# Antibody Fv design against a DUF2283 domain-containing protein

The target is a DUF2283 domain-containing protein from Chloroflexota.

Target sequence: MKIKHDKKADAIYIYLNNKSYAYGKDLDDERRIDYAVDNIPVGIELLNVSKGVKIEGLPLVEEIADALESRGIKIYQLKPNS

Starting heavy (HC) and light (LC) variable domains, each numbered sequentially: VH: QVQLQQSDAELVKPGASVKISCKASGYTSTSNFIHWAKQKPEQGLEWIGYIYINIGSAKYNEKFKGKATLTADKSSSTAYMQLNSLTSEDSAVYFCKRGGSAHWGQGTTLTVSS VL: DIQMTQSPASLSVSVGETVTITCRASENAFGLIAWYQQKQGKSPQLLVYAASSLADGVPSRFSGSGSGTQYSLKINSLQSEDFGSYYCQHYWDGVWTFGGGTRLEIK

A model of the two together, with the target as the first chain:
């Protein structure tokens, strides 16, 4: 798993494996899952990450949550109040 | 190295509650998901839920909502599962497992008998 | 919620035979399928993850395959230490769903 944090764009891309990208699907306005031709998840695009990252609905959420927290990225399962 | 040590076997009466512990030992093992599973004698595995120790957030299998309560103590790297209103249907071996790794606890046998 | 239907429920075979255990998902599992072996009285042990990736230390006679809703675990040239129970598992968003299990008995 490799993580690229573009601080200028306030975005993170997570490479889950080395398979080639074929298509993506949005989970919501801030999160997309990318897939290989064999439908295996290959990457995750996260936007507005300085406001915290919603981890609900992600494949491999356990590895992703630990990796984001180790980089100081705030995570949550449900959007925090206020 | 990380090890998951579960609390000892329990023999309890119907209607009681129990709290089973799962302690992670090893340096810096405070940032993970701890899953719980139930296995009745000679039967398959059922997922109960997980707790994410870092934020105290839990997710449950709908079947176990109201039966199980998952909590954690981050400072001791210990996850807990409380089972309420025990019946003979709760007699099983309960396993904890750290998500994203191969590490399982050794299992805790719960016997609910009159 | 995704459901996993595992078959057969039990199987009695001889050493050296090839065994295939199957799991059917009620909806697309996106290849996020694991297989576990469990010896009586022991914790489960990971064999395969991501449908076809062999876990570290697992003998190459084990293999996983499948996509969509159909997944299989194959054991080539069965060894006496392979008896026990086998479970498939779907995992997504931290939610686990186990198949009903397969008891593999050696003749």
């Amino acid at each position: 798993m490799k993580i690229k944090h573009d601080k200028k764009a306030d975005a993170i891309y997570i490479y889950l494996n080395n398979k080639s990208y074929a298509y993506g699907k949005d989970l919501d306005d801030e999160r997309r899952i990318d897939y290989a031709v064999d439908n295996i998840p290959v990457g995750i695009e996260l936007l507005n990450v300085s406001k915290g990252v919603k981890i609900e609905g992600l494949p491999l959420v356990e590895e992703i949550a630990d990796a984001l927290e180790s980089r100081g990225i705030k995570i949550y399962q449900l959007k925090p109040n206020s | 190295q990380v090890q998951l040590q579960q609390s000892d076997a329990e023999l309890v009466k119907p209607g009681a509650s129990v709290k089973i512990s799962c302690k992670a030992s090893g340096y810096t093992s405070t940032s993970n998901f701890i899953h719980w599973a139930k296995q009745k004698p000679e039967q398959g595995l059922e997922w109960i839920g997980y707790i994410y120790i870092n934020i105290g957030s839990a997710k449950y299998n709908e079947k176990f909502k109201g039966k199980a309560t998952l909590t954690a103590d981050k400072s001791s790297s210990t996850a807990y599962m409380q089972l309420n209103s025990l019946t003979s249907e709760d007699s099983a071996v309960y396993f904890c497992k750290r998500g994203g790794s191969a590490h399982w606890g050794q299992g805790t046998t719960l016997t609910v008998s009159s | 919620d995704i459901q996993m239907t595992q078959s057969p429920a039990s199987l009695s075979v001889s050493v050296g035979e090839t065994v295939t255990i199957t799991c059917r998902a009620s909806e697309n599992a996106f290849g996020l399928i694991a297989w576990y072996q469990q010896k009586q009285g022991k914790s489960p042990q990971l064999l395969v993850y991501a449908a076809s990736s062999l876990a570290d230390g697992v003998p190459s006679r084990f293999s996983g395959s499948g996509s969509g809703t159909q997944y299989s675990l194959k054991i080539n040239s069965l060894q006496s230490e392979d008896f026990g129970s086998y479970y498939c598992q779907h995992y997504w968003d931290g939610v686990w769903t186990f198949g009903g299990g397969t008891r593999l008995e050696i003749k």

All structures and binding effects described here are predicted by computation, and none has been measured.

## Trial 1: HC Gly99Trp

HC Gly99Trp scores below the starting design. The glycine, in CDR-H3, only grazes target Glu62, and with tryptophan the complex cannot be modelled reliably. There may be too little room for an indole ring beside the target helix.

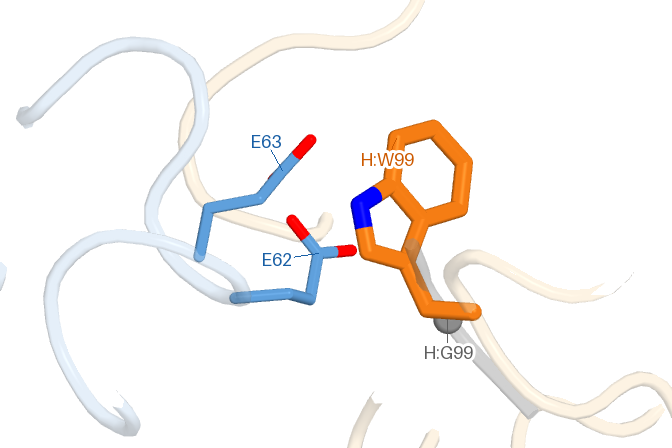
HC Gly99Trp near target Glu62 and Glu63, with the old side chain gray, the new one orange and target residues blue. Each close-up shows one of several predicted models, with close polar atoms joined by dashes; the text goes by what most predictions agree on, which may be fewer bonds.

## Trial 2: LC Leu32Met

With LC Leu32Met, the modelled interface improves. This CDR-L1 leucine rests against target Pro59, whereas methionine reaches target Pro41 and Leu60. A longer, unbranched side chain may fit better between these nonpolar loop residues. A close approach of like charges, LC Asp93 and target Glu56, also disappears. The variant becomes the parent sequence.

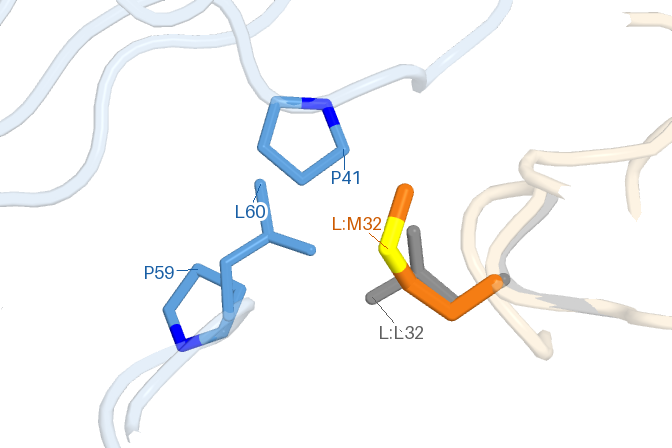
LC Leu32Met with target Pro41, Pro59 and Leu60.

## Trial 3: HC Tyr50Thr

HC Tyr50Thr is expected to reduce affinity sharply. Tyrosine in this CDR-H2 position hydrogen-bonds to target Gln77, while the threonine variant has no dependable binding geometry. Threonine retains a hydroxyl but probably lacks the reach and bulk of the ring. Tyr50 stays.

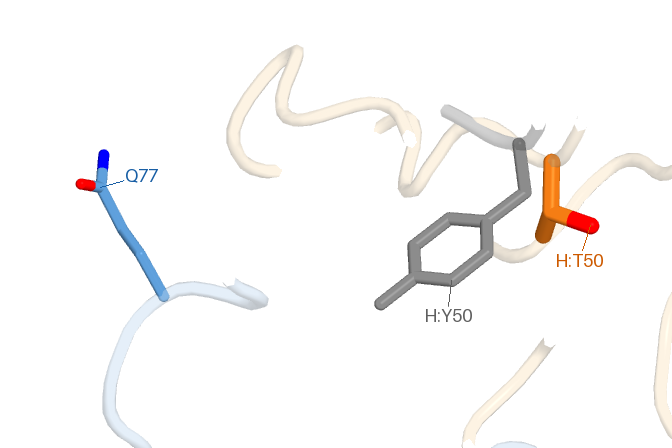
HC Tyr50Thr with target Gln77.

## Trial 4: HC Phe33Ile and HC Gly100Met

Together, HC Phe33Ile and HC Gly100Met score far below the parent sequence. Phe33, in CDR-H1, lies against Glu62 and Ala65 of the target helix, and Gly100, in CDR-H3, brushes target Glu62 and Glu63. The double mutant cannot be placed with confidence, and this trial cannot divide the blame. Neither mutation is kept.

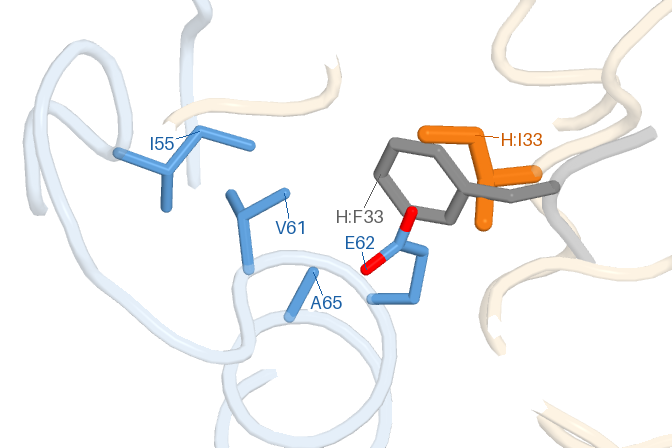
HC Phe33Ile with target Ile55, Val61, Glu62 and Ala65.

## Trial 5: HC Phe33Ala

HC Phe33Ala alone is predicted to diminish binding greatly, and again no trustworthy complex emerges. A methyl group presumably cannot replace the broad surface that phenylalanine presents to target Glu62 and Ala65. Losing the ring could explain the previous trial too, although isoleucine is not tested alone.

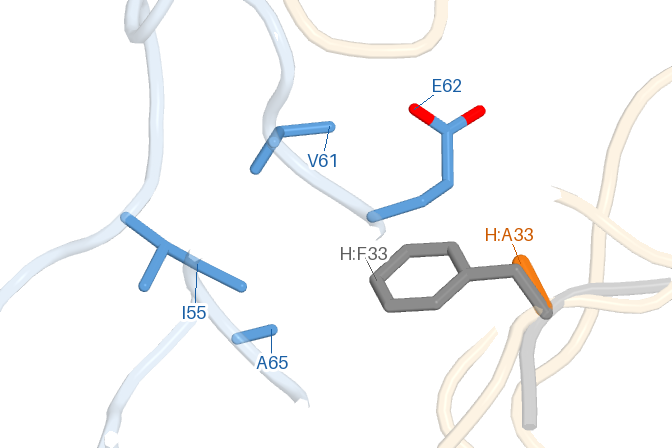
HC Phe33Ala, laid onto the earlier design's pose, with target Ile55, Val61, Glu62 and Ala65.

## Trial 6: HC Ser29Gly

HC Ser29Gly scores about level with the parent sequence. Neither residue makes a lasting target contact from this CDR-H1 position, which fits the lack of effect. Serine is retained.

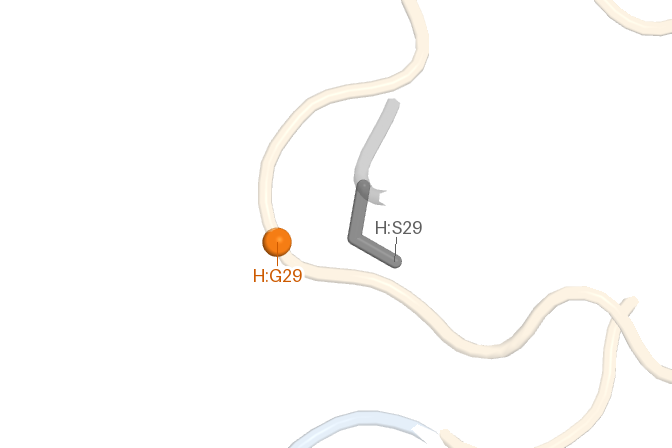
HC Ser29Gly, with the old binder laid onto the new pose and no target residue close enough to draw.

## Trial 7: LC Phe30Gln

The modelled interface deteriorates badly with LC Phe30Gln. The CDR-L1 phenylalanine sits against target Tyr35 and Asn39, but glutamine only skims these residues, Ile40 and Pro41. A flexible, polar side chain seems a poor substitute for a flat ring here. A new hydrogen bond from HC Ser29 to target Asp66 does not compensate, and the mutation is dropped.

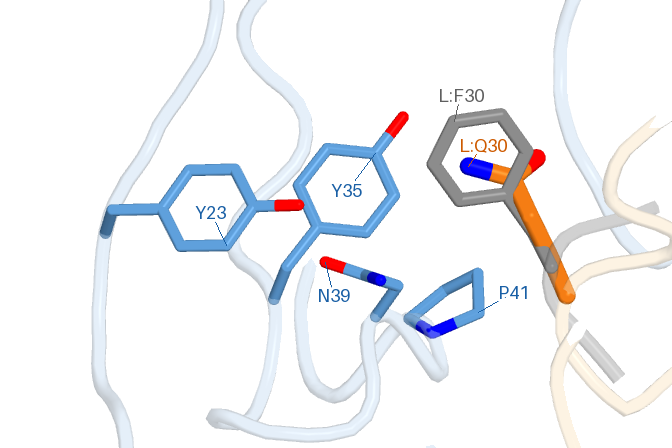
LC Phe30Gln with target Tyr23, Tyr35, Asn39 and Pro41.

## Trial 8: HC Gly99Ala and LC Asp93Tyr

Combining HC Gly99Ala with LC Asp93Tyr is expected to hurt considerably. Alanine makes fuller contact with target Glu62 than glycine does. In CDR-L3, however, Asp93 hydrogen-bonds to the backbone of target Gly57 and pairs its own backbone with target Leu58. Tyrosine gives up both bonds and leans on target Leu58 and Pro59.

Neighbouring LC Trp92 loses its bond to target Gly57 and its contact with Ile33, and HC Ser57 loses its bond to target Gln77. CDR-H2 gains contacts with target Asp66, Glu69 and Ile75, to no avail. Disruption of the CDR-L3 bonds is a plausible cause, but neither mutation is isolated. Both are discarded.

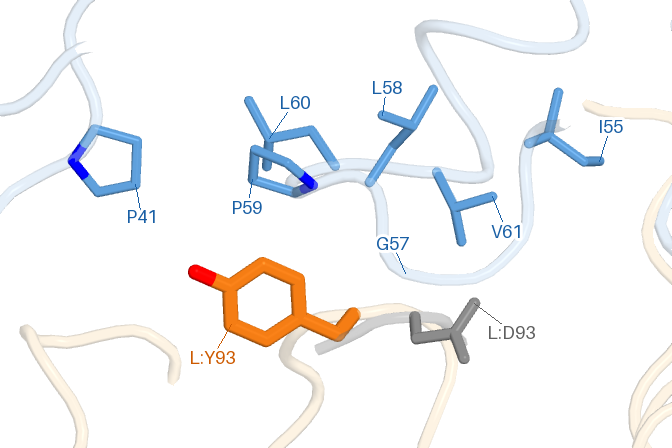
LC Asp93Tyr with target Pro41 and the stretch from Gly57 to Val61.

## Trial 9: HC Ile53Arg and LC Phe30Tyr

HC Ile53Arg with LC Phe30Tyr is predicted to boost binding. Tyrosine preserves the ring contacts with target Tyr35 and Asn39 and adds a hydrogen bond to target Lys25. HC Asn32 also gains a bond to target Asp66. Position 53, in CDR-H2, has no persistent target contact before or after, although arginine might help at a distance beside the acidic target helix. Neither mutation can be credited separately, and both enter the parent sequence.

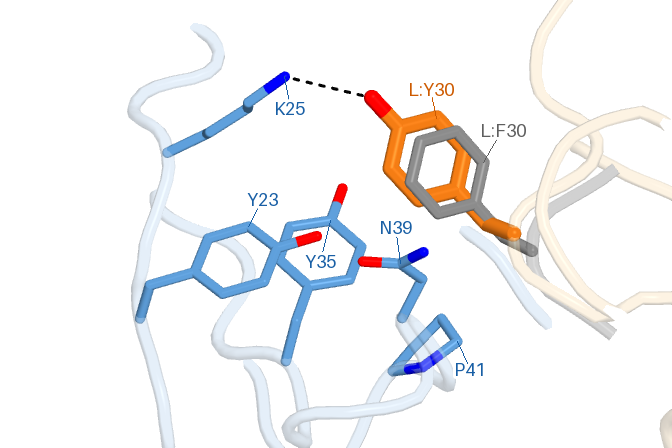
LC Phe30Tyr with target Tyr23, Lys25, Tyr35, Asn39 and Pro41.

## Trial 10: LC Gly31Met

LC Gly31Met is expected to enhance affinity. Glycine offers almost nothing to target Ile40, whereas methionine settles against it, and LC Met32 now engages Ile40 too. The two CDR-L1 methionines probably shield this hydrophobic side chain from water. Met31 is carried forward.

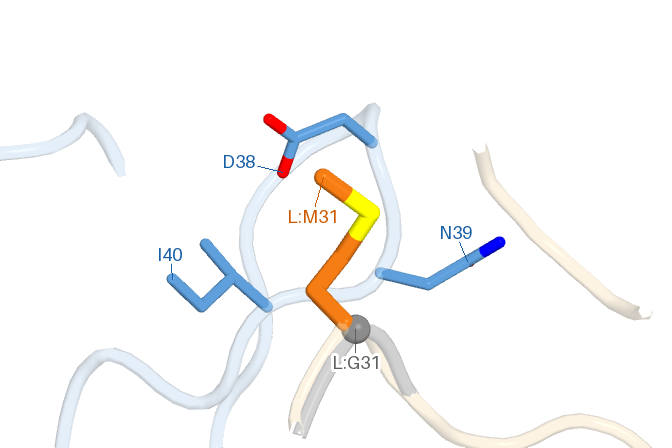
LC Gly31Met with target Asp38, Asn39 and Ile40.

## Trial 11: LC Met32Tyr

LC Met32Tyr scores far below the parent sequence. Methionine contacts target Ile40, while tyrosine lies against target Pro41, Pro59 and Leu60 instead. LC Tyr30 loses its bond to target Lys25 and picks up Pro41, and HC Tyr50 gains packing against target Gln77. Despite touching more residues, the rigid ring may fit this spot less well than flexible methionine, which stays.

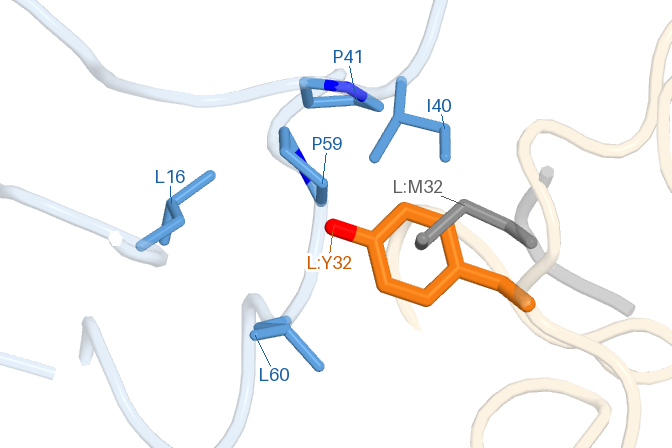
LC Met32Tyr with target Leu16, Ile40, Pro41, Pro59 and Leu60.

## Trial 12: LC Gly94Asn

LC Gly94Asn is expected to hurt severely. This CDR-L3 glycine makes only glancing contact with target Val61 and Glu62, yet replacing it leaves the binding mode uncertain. Asparagine may crowd the start of the target helix or disturb a loop shape that depends on glycine. The parent sequence stands.

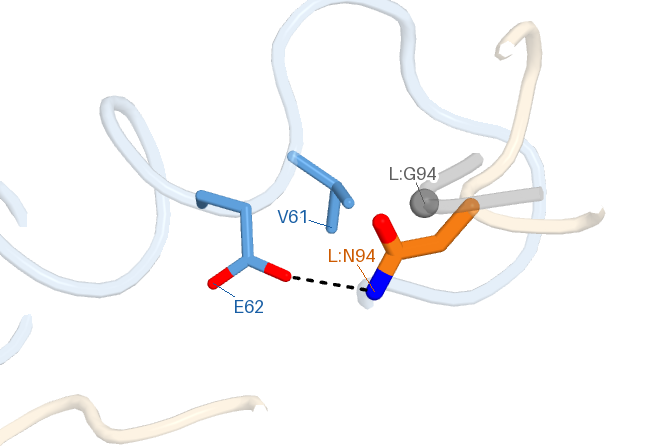
LC Gly94Asn with target Val61 and Glu62.

## Trial 13: LC Tyr30Phe and LC Met31Ala

With LC Tyr30Phe and LC Met31Ala together, the modelled interface deteriorates markedly. Phenylalanine keeps target Tyr35 and Asn39 and adds Pro41, but cannot hydrogen-bond to Lys25. Alanine still meets target Ile40, though with a much smaller side chain, and LC Met32 loses that contact. Either change could matter, and the pair is rejected.

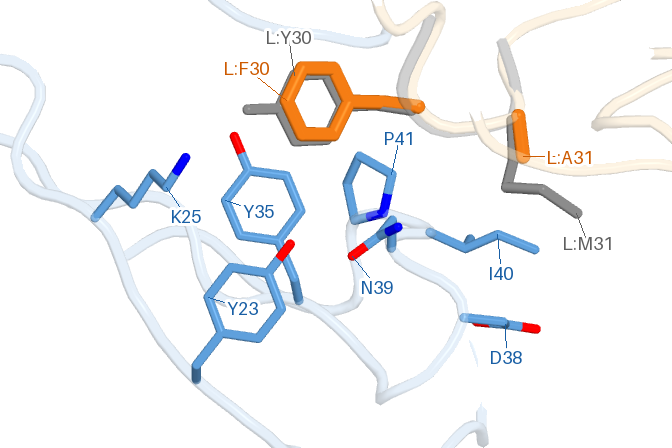
LC Tyr30Phe and LC Met31Ala with target Lys25, Tyr35, Asn39, Ile40 and Pro41.

## Trial 14: LC Tyr30Phe

On its own, LC Tyr30Phe leaves predicted binding essentially unchanged. The ring stays against target Tyr35, and losing the Lys25 bond and Asn39 contact costs little. This points to LC Met31Ala as the main liability in trial 13. It also cautions against crediting the gain in trial 9 to the tyrosine hydroxyl. Tyr30 remains in the parent sequence.

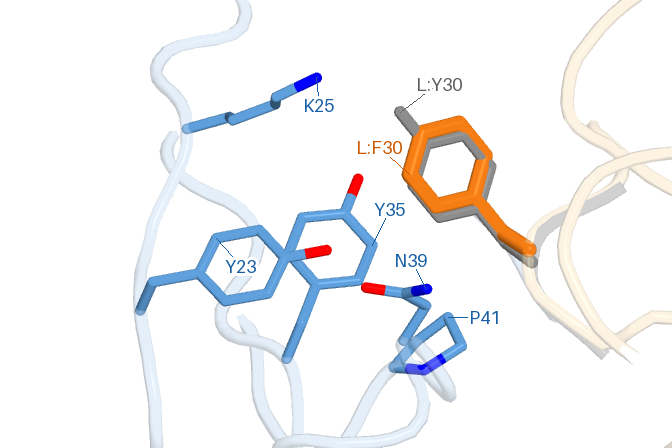
LC Tyr30Phe with target Tyr23, Lys25, Tyr35, Asn39 and Pro41.

## Trial 15: HC Gly100Tyr

HC Gly100Tyr is expected neither to help nor to hurt. Where glycine just reaches target Glu62, tyrosine lies along Glu62 and Glu63 and hydrogen-bonds to Asp66. The contacts do not explain why this brings no gain. The position evidently tolerates bulk, which casts further suspicion on HC Phe33Ile in trial 4. Glycine is kept.

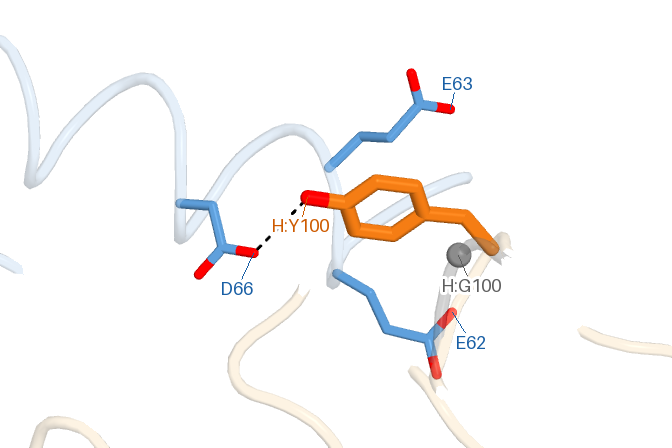
HC Gly100Tyr with target Glu62, Glu63 and Asp66.

## Trial 16: LC Tyr30Gly

LC Tyr30Gly is predicted to diminish binding substantially. The ring's contacts with target Lys25, Tyr35 and Asn39 give way to faint ones along Asp38 to Pro41. LC Asn28 gains a bond to the backbone of target Asp38, but HC Asn32, Tyr52 and Asn54 lose contacts with target Asp66, Ala65 and Glu69, respectively. The ring may therefore help position the whole Fv, and it is retained.

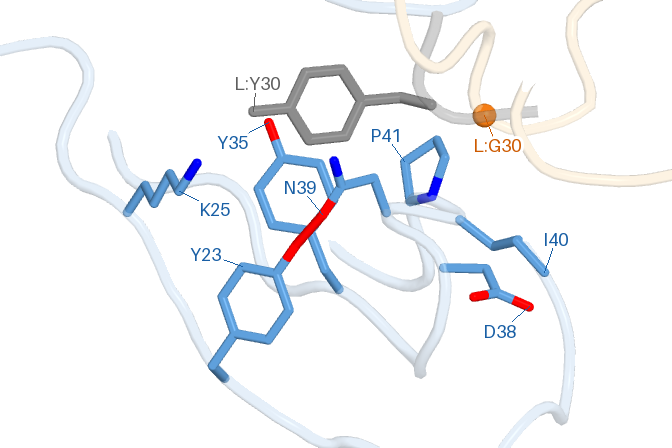
LC Tyr30Gly with target Lys25, Tyr35 and the loop from Asp38 to Pro41.

## Trial 17: LC Asn28Val

LC Asn28Val scores about the same as the parent sequence. The CDR-L1 asparagine has only marginal contact with target Asn39, and valine has no consistent partner, so little appears to be at stake. The mutation is not adopted.

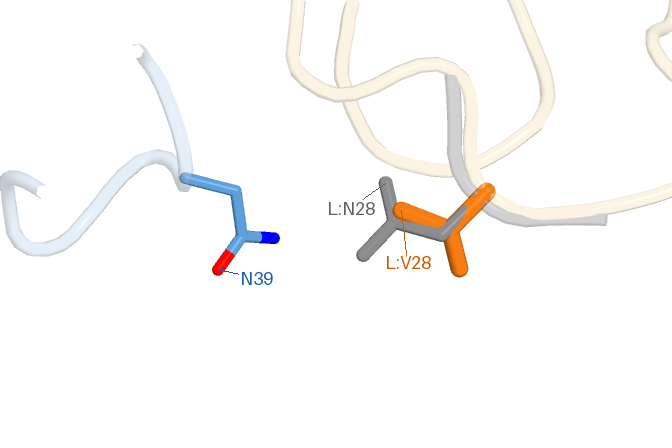
LC Asn28Val with target Asn39.

## The final design

The best design is the parent sequence established in trial 10, carrying HC Ile53Arg and LC Phe30Tyr, Gly31Met and Leu32Met. It scores far above the starting design, and its interface is predicted with confidence.

Final sequences: VH: QVQLQQSDAELVKPGASVKISCKASGYTSTSNFIHWAKQKPEQGLEWIGYIYRNIGSAKYNEKFKGKATLTADKSSSTAYMQLNSLTSEDSAVYFCKRGGSAHWGQGTTLTVSS VL: DIQMTQSPASLSVSVGETVTITCRASENAYMMIAWYQQKQGKSPQLLVYAASSLADGVPSRFSGSGSGTQYSLKINSLQSEDFGSYYCQHYWDGVWTFGGGTRLEIK

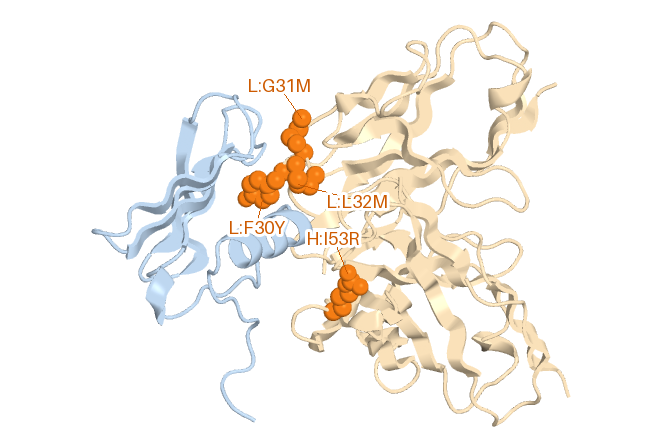
The whole final complex, with the target pale blue, the binder pale orange and side chains that differ from the start as orange spheres.

## What the predictions favor against this target

In CDR-L1, the predictions favor an aromatic ring at LC 30 against target Tyr35, with phenylalanine and tyrosine about equal. Flexible, hydrophobic methionines at LC 31 and 32 suit target Ile40.

In CDR-L3, LC Trp92 covers target Ile33, Pro41 and Pro59, and both it and LC Asp93 hydrogen-bond to the backbone of target Gly57. Asp93 also pairs with the target Leu58 backbone, and seems worth keeping even though it again lies near target Glu56 in the final model.

The heavy chain needs the ring of HC Phe33 against target Glu62 and Ala65, and is best left with HC Tyr50 reaching target Gln77. HC Asn32, His35, Tyr52 and Asn54 supply hydrogen bonds to the acidic helix residues Glu62, Asp66 and Glu69, although no trial tests them directly.

The predictions disfavor removing the rings at HC 33, HC 50 or LC 30, shrinking LC Met31, and placing tyrosine at LC 32. HC Gly99 and LC Gly94 are safest as glycines, however sparse their contacts look. The mutations tried at HC 29 and LC 28 make little difference, as does tyrosine at HC 100, which shows that added contacts alone need not raise predicted affinity.